# A nanobody against an ArsR family regulator

The starting design is a 120-residue nanobody (VHH) that sits against a largely helical surface of its target, an ArsR family transcriptional regulator from Rhodocyclales.

Target sequence: MSTTAEREATRIRRRAILSVLLFADVQTMPVRRLRDELEALYGQVVTVDRVRADVLWLADVGLVRAGADVAALTEDGRDVVLERKPMPGEA

Starting design: EVQLVESGGGLVQPGGSLTLSCAASGSISNFLIMAWYRQAPGKKRELVAGIDGRGKIRYMDSVKGRFTISRDNAKNSVYLQMNSLRAEDTAVYYCAAIVIDSGGDHSLYWGQGTLVTVSS

Backbone model:
């Protein structure tokens, strides 16, 4: 059951992933470390599988590159987190 | 609501030093990330240095060993000590902050920028 609260939590988490990557060294981070950063910095307790699904979604819309269980921010992803472009589906 | 105020920019000779300051105001008790970005004419804004809520620090390669970021949590402020300045460091420097609200959402705030010019 996808509720309004679940949709909002997903939106927040995906934006948080971009923000974590923006700050990361070479704007790249393993998925497991992304999960740890989301918990440590954003208080979001989620599984690695949930984060992996979010990374794949972000890759599908061109905001990250995904490979070998690693996510890297693209130029478009940088533009979204820096508010030069809207997040897909938000505006 | 958070406002960021940068200060400390100016004109300096190559090899010189400047300290940039960024003070956050508002009702925020915790910052998740505070960072300095810069934008030179005709270039995209780029991360210079950042510090997260756990004290972990990042620098872009070209400034490592020359710039030092630090923060004062009691004042919600971040500082950038810039040494051995070069002409290529000329840019507008922006303070940025990621702050989480009571609802768990996060917001990105930018300051107005402070100009650093490195020239003879």
């Amino acid at each position: 059951m996808s509720t309004t609260a679940e949709r909002e939590a997903t939106r927040i988490r995906r934006r948080a992933i971009l923000s974590v990557l923006l700050f990361a060294d070479v704007q790249t981070m393993p998925v497991r470390r992304l999960r740890d950063e989301l918990e440590a910095l954003y208080g979001q307790v989620v599984t690695v599988d949930r984060v992996r699904a979010d990374v794949l979604w972000l890759a599908d819309v061109g905001l990250v590159r995904a490979g070998a269980d690693v996510a890297a921010l693209t130029e478009d992803g940088r533009d979204v987190v820096l508010e030069r472009k809207p997040m897909p589906g938000e505006a | 609501e958070v406002q960021l105020v940068e200060s400390g920019g100016g004109l300096v000779q190559p090899g010189g030093s400047l300290t940039l300051s960024c003070a956050a105001s508002g009702s925020i008790s915790n910052f998740l990330i505070m960072a300095w970005y810069r934008q030179a004419p005709g270039k995209k804004r780029e991360l210079v240095a950042g510090i997260d809520g756990r004290g972990k620090i990042r620098y872009m390669d070209s400034v490592k060993g020359r710039f030092t970021i630090s923060r004062d949590n009691a004042k919600n402020s971040v500082y950038l000590q810039m040494n051995s300045l070069r002409a290529e460091d000329t840019a507008v420097y922006y303070c940025a902050a990621i702050v989480i609200d009571s609802g768990g959402d996060h917001s990105l705030y930018w300051g107005q920028g402070t100009l650093v010019t490195v020239s003879s």

Residues are numbered sequentially along each chain, not by an antibody scheme. All structures and changes in binding described here are computed rather than measured.

In CDR1, L32 rests on target L41 and Y42, and I33 on target F23. In CDR2, R54 forms a salt bridge with target E37, D52 lies near that same acid, and R58 leans on target F23 and D25. In CDR3, D105 pairs with target R11, H106 meets target R15, A16 and Y42, and L108 covers target L82 and E83. The framework also takes part, with Y37 and W110 against target L82 and K44 paired with target E75.

Each mutant is built on and compared with the best design so far, called the template.

## CDR3 and the surface around target Y42

Mutant H106S is predicted to preserve affinity. The histidine lies against target R15, A16 and Y42, whereas the smaller serine keeps only Y42. The ring's extra contacts therefore seem to bring little net benefit. The template keeps H106.

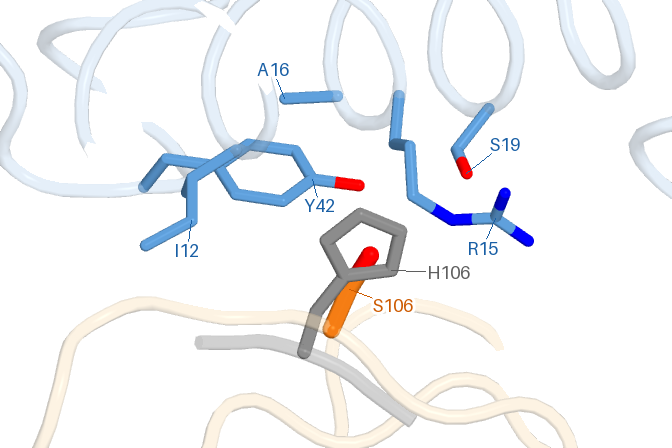
H106S, with the old side chain in gray, the new one in orange, and target I12, R15, A16, S19 and Y42 in blue. Each close-up shows one of several predicted models, with close polar atoms joined by dashes; the discussion ignores those that don't recur across predictions.

Against the template, the I100Q mutant wins on predicted affinity. Isoleucine at this CDR3 position only grazes target Y42, while glutamine hydrogen-bonds to its backbone. That bond plausibly explains the gain, which comes even though binder K56 now lies near the similarly charged target R33. I100Q is carried forward.

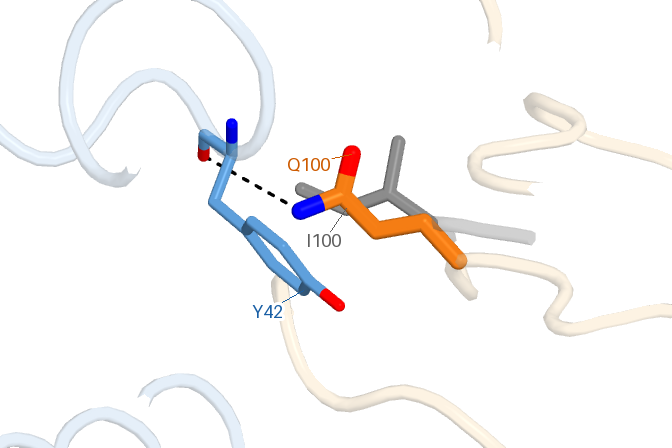
I100Q beside target Y42.

Binding-wise, the mutant combining L32P, I98F, D105N and H106I is predicted to be improved. In CDR1, proline keeps target Y42 but gives up L41. In CDR3, F98 settles against target S19, L22 and V81, where isoleucine hardly reached the surface. N105 trades salt bridges with target R11 and R15 and contact with I12 for a hydrogen bond to R11, and removes a negative charge near target E8. I106 loses target R15 but adds I12 to A16 and Y42, and binder Q100 now also rests against Y42.

Better nonpolar packing may outweigh the lost salt bridges, although no single substitution can be credited. All four enter the template.

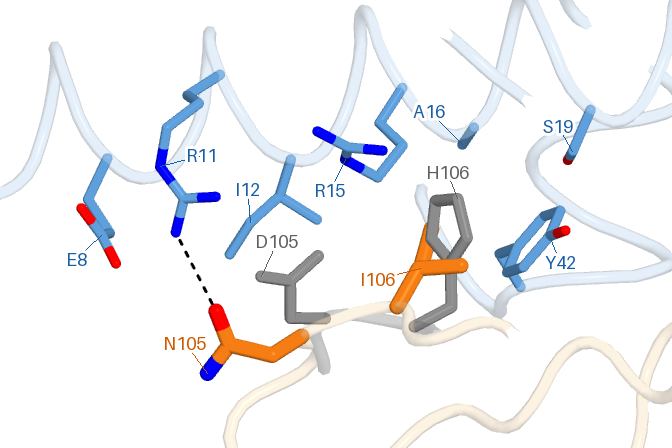
H106I and D105N among target E8, R11, I12, R15, A16, S19 and Y42.

The mutant with D52S, R54S, K56S and I106V is predicted to lower affinity. In CDR2, S52 still touches target L41, S54 reduces the salt bridge with target E37 to a hydrogen bond, and S56 removes the positive charge near target R33. In CDR3, V106 gains a backbone hydrogen bond to target R15 but loses I12 and A16. The lost ion pair and packing may cost more than the charge relief returns. The template stays as it is.

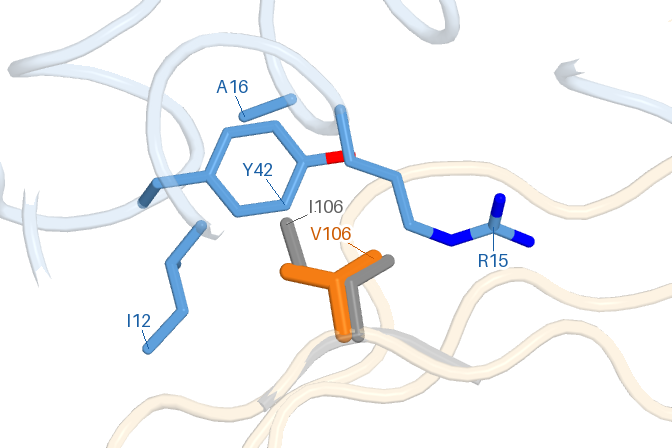
I106V with target I12, R15, A16 and Y42.

Against the template, Q100D with L108Y loses heavily on predicted affinity. In the template, Q100 bonds to the backbone of target Y42 and L108 lies on target L82 and E83. The mutant cannot be placed reliably, so its contacts are unknown. Aspartate is shorter than glutamine and lacks its hydrogen-bond donor, and tyrosine needs more room than leucine, so either could be responsible. Neither is kept.

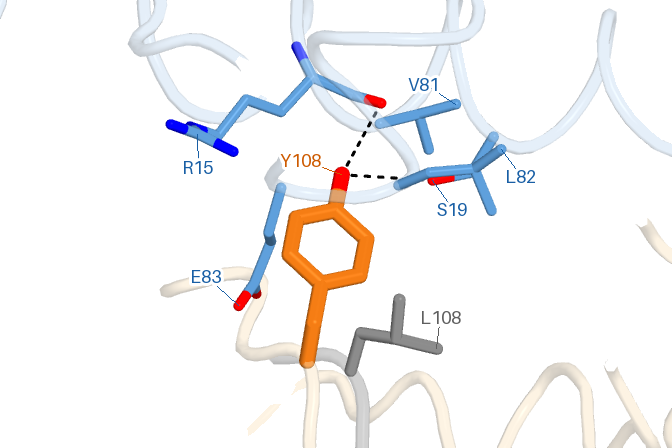
L108Y with target R15, S19, V81, L82 and E83.

## The loops around target F23 and L41

Predicted binding is essentially unchanged for N30R. The CDR1 asparagine has no stable contact, while the longer arginine hydrogen-bonds to the backbone of target L41. The cost of ordering a flexible side chain may cancel the value of that bond. The template keeps N30.

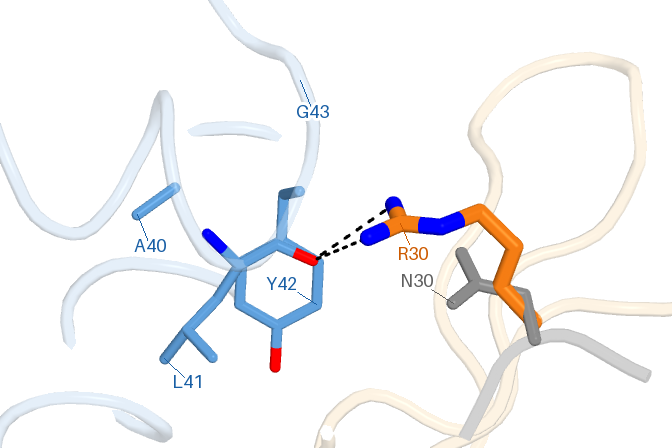
N30R near target A40, L41, Y42 and G43.

The mutant carrying R58H, G104D, I106L and L108G is predicted to lower affinity sharply. In the template, R58 of CDR2 bonds to the backbone of target L22 and lies against F23. In CDR3, G104 skims target I12, I106 meets target I12, A16 and Y42, and L108 covers target L82 and E83. No trustworthy arrangement emerges for the mutant. Disturbing several patches at once may be too much, but the cause cannot be assigned, and the set is dropped.

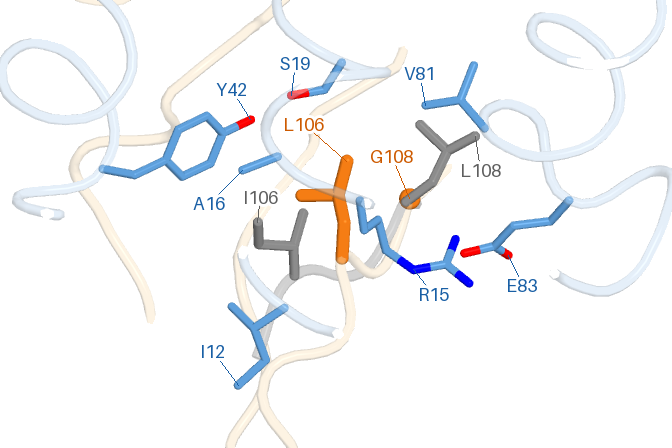
I106L and L108G, with the mutant laid onto the template's pose, beside target I12, R15, A16, S19, Y42, V81 and E83.

Compared with the template, P32Q with R58G loses on computed affinity. Q32 touches target L41 as well as Y42, binder I33 also picks up L41, and binder N105 reaches target I12. Glycine at 58, however, loses the bond to the backbone of target L22 and nearly all contact with F23. The added contacts apparently fail to make up for the arginine, and the template stands.

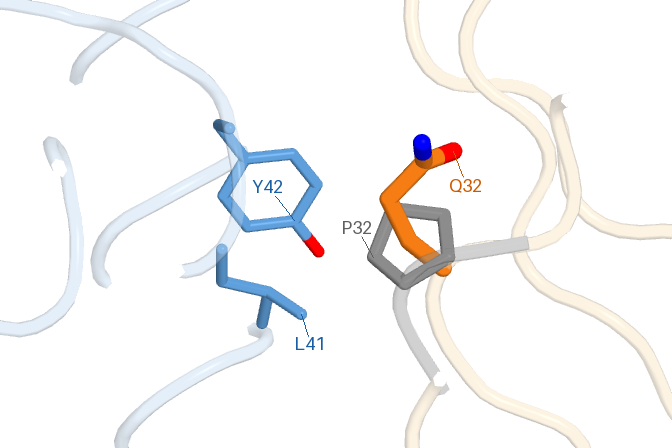
P32Q beside target L41 and Y42.

For P32I with G53L, modelled binding is improved. I32 spans target L41 and Y42, where proline meets only Y42. In CDR2, L53 brushes target A40 and L41 from a position that had no steady contact. Both add nonpolar surface beside a nonpolar patch, which is a plausible source of the gain, though their shares are unknown. Both are carried forward.

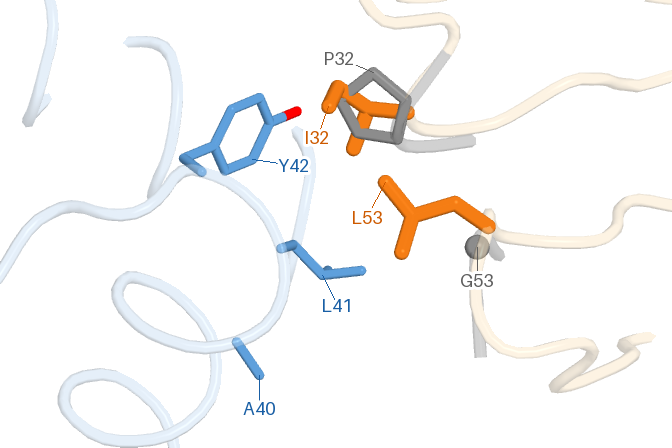
P32I and G53L with target A40, L41 and Y42.

Mutant R54I with Q100S is predicted to reduce affinity greatly. The template's R54 pairs with target E37 and rests on L41, while its Q100 bonds to and lies against target Y42. Isoleucine cannot form a salt bridge, and serine may be too short to reach the target backbone. These remain inferences, since the mutant's position on the target is uncertain. Neither substitution is adopted.

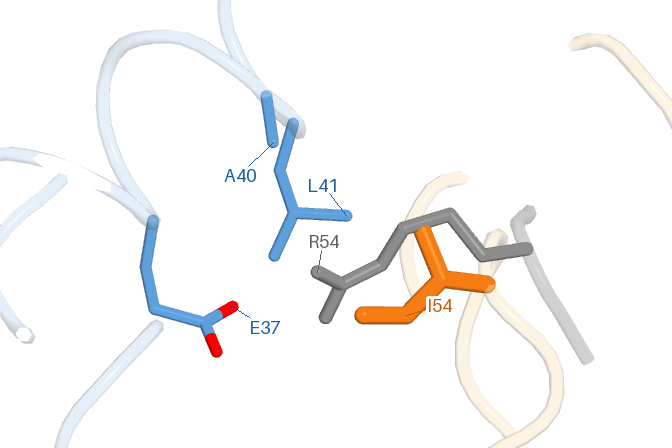
R54I with target E37, A40 and L41.

Against the template, I33W with Q100R loses on predicted affinity. W33 in CDR1 still meets target F23, and R100 keeps the bond to the backbone of target Y42 but no longer packs against that residue. Elsewhere, binder F98 loses target S19 and V81, and binder I106 loses target I12. The larger side chains may hold CDR3 slightly out of place, and the pair is discarded.

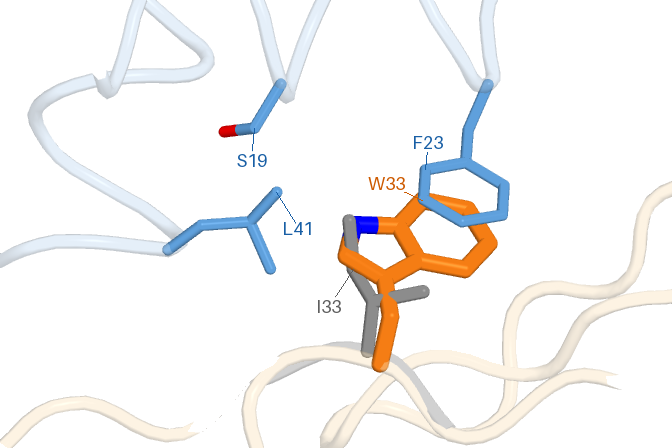
I33W with target S19, F23 and L41.

## The rim of the interface

Binding-wise, the G104L mutant is predicted to be impaired. Both glycine and leucine only graze target I12, so the contacts do not explain the loss. Glycine allows backbone angles that other residues disfavor, and CDR3 may need that freedom here. G104 stays.

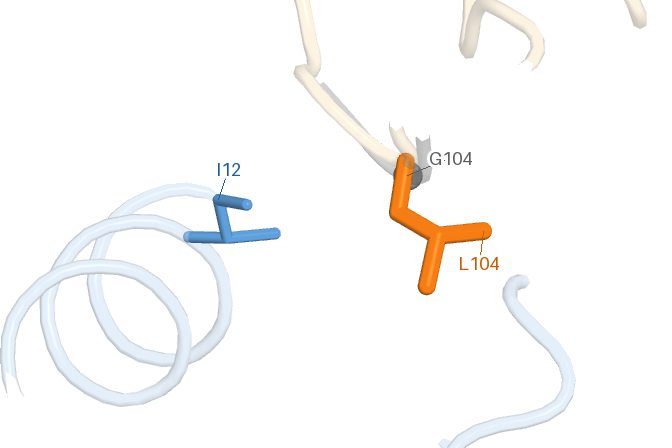
G104L beside target I12.

Mutant I33M with K56W is computed to lower affinity. M33 lies on target F23 just as isoleucine does. W56 removes the positive charge near target R33 but scarcely touches that residue. The contacts offer no clear cause, although a flexible methionine may fit less snugly than a branched isoleucine. The template is unchanged.

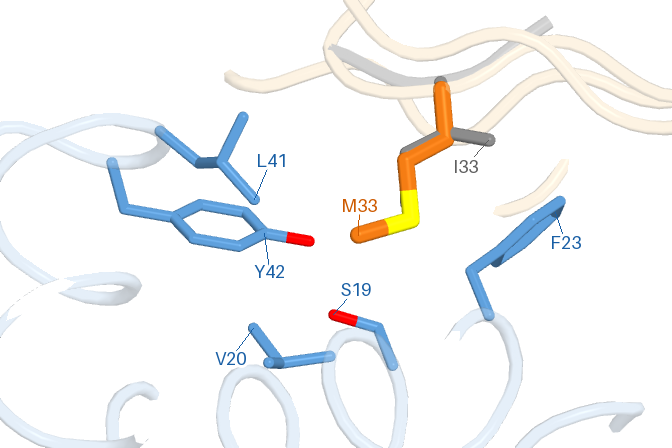
I33M among target S19, V20, F23, L41 and Y42.

Set against the template, G103D with S107L ties on predicted affinity. Binder position 103 has only a glancing contact with target I12 before and after, and position 107 has no lasting contact in either form. These CDR3 side chains appear to contribute little to the interface, and neither substitution is kept.

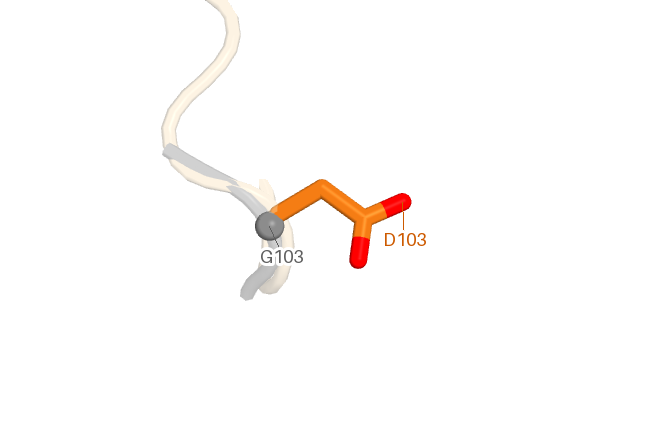
G103D, with no target residue close enough to be drawn.

With N30R and L53I together, binding is expected to improve. R30 again hydrogen-bonds to the backbone of target L41, which asparagine does not reach. I53 brushes only L41, where leucine also brushes target A40. Since N30R alone ties on an earlier template, the gain may come from L53I or from how R30 works with its changed neighbors. The contacts do not settle this, and both substitutions join the template.

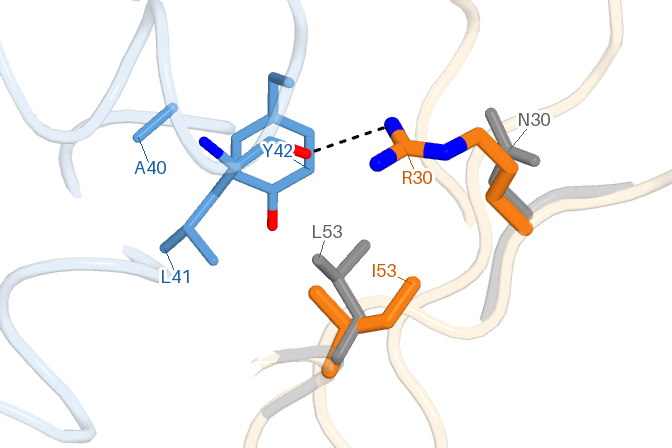
N30R and L53I with target A40, L41 and Y42.

## The nonpolar center

Mutant I32P with D52N is predicted to weaken affinity. P32 retains target L41 and Y42. N52 keeps target L41, adds F23 and removes the negative charge near E37. Binder I33, I53 and R54 also gain packing against target S19, L41 and A40, respectively. These seemingly favorable contacts leave the loss unexplained, and the template keeps I32 and D52.

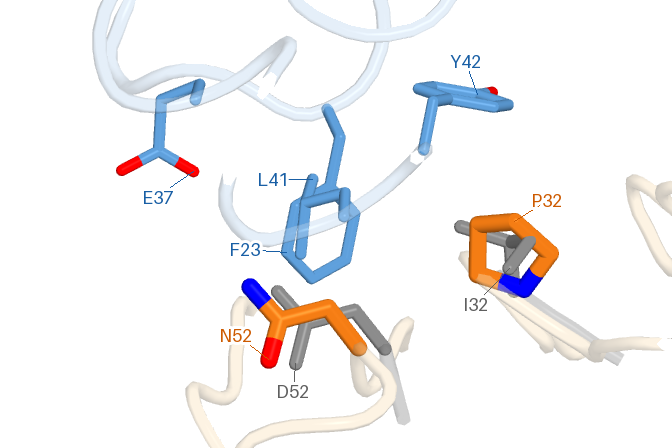
I32P and D52N with target F23, E37, L41 and Y42.

Against the template, I32Q with G104I loses by a wide margin on predicted affinity. Q32 still meets target L41 and Y42, and I104, like glycine, hardly reaches target I12. Elsewhere, however, binder R30 loses its bond to the backbone of target L41, and binder R54 no longer rests on that leucine. A looser hold on L41 may add to the cost of replacing G104 suggested by G104L. Both substitutions are dropped.

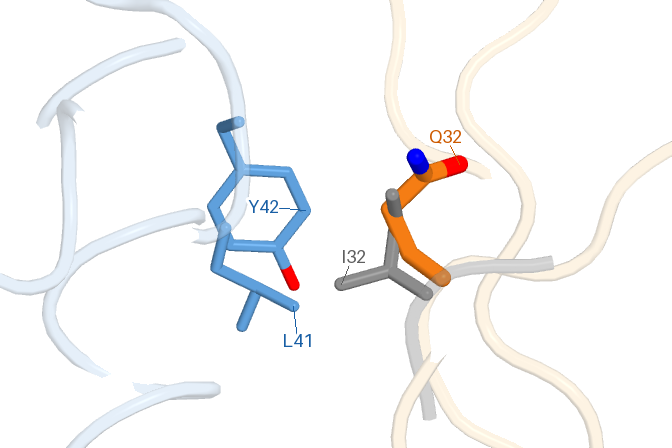
I32Q beside target L41 and Y42.

Binding-wise, R58S with F98H is predicted to be severely impaired. S58 all but loses the contact that arginine makes with target F23. H98 keeps target S19 and F23 and adds a hydrogen bond to S19, but gives up L22 and V81. One polar bond seems a poor exchange for this much nonpolar packing, though the two substitutions are not separated. The template keeps R58 and F98.

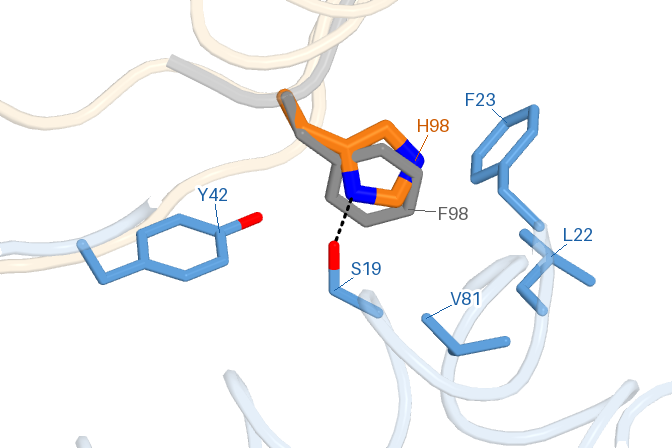
F98H among target S19, L22, F23, Y42 and V81.

## The whole interface

The best design carries N30R, L32I, G53I, I98F, I100Q, D105N and H106I relative to the start. It is predicted to bind far better than the starting design, and its interface is modelled with confidence.

Final design: EVQLVESGGGLVQPGGSLTLSCAASGSISRFIIMAWYRQAPGKKRELVAGIDIRGKIRYMDSVKGRFTISRDNAKNSVYLQMNSLRAEDTAVYYCAAFVQDSGGNISLYWGQGTLVTVSS

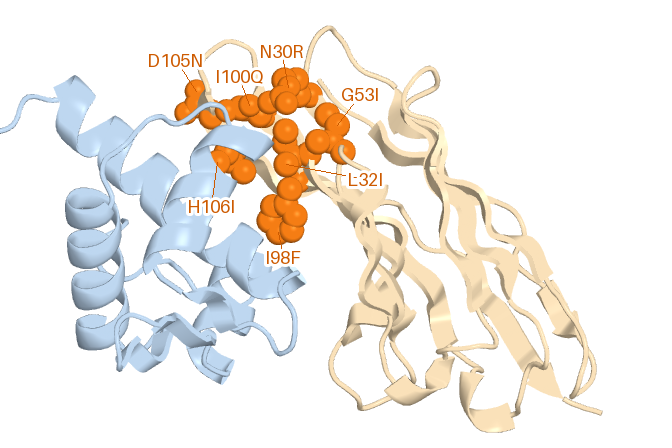
The final complex, with the target in pale blue, the binder in pale orange and the side chains that differ from the start as orange spheres.

The predictions favor a binder that covers the target's nonpolar surface with well-fitted hydrophobic side chains. These are phenylalanine at 98 against target S19, L22, F23 and V81, isoleucine at 32 on target L41 and Y42, isoleucine at 33 on target F23, and isoleucine at 106 on target I12, A16 and Y42. Binder Y37, L108 and W110 surround target L82. Around this center, the predictions favor long polar side chains: Q100 bonding to the backbone of target Y42, R54 pairing with target E37, and R58 lying along target F23. Binder R30 and I53 are favored as a pair beside target L41. Among the gains, only I100Q is isolated by a single substitution.

The predictions argue against replacing binder G104, despite its minimal contact. On the less direct evidence of combined substitutions, they also disfavor shortening binder residues 54, 58 or 100, replacing I33 or L108, and putting polar side chains at 32 or 98. Removing the like charges at binder D52 and K56 brings no predicted gain in the combinations tried, so it is not worth giving up packing or the salt bridge to target E37 to do so.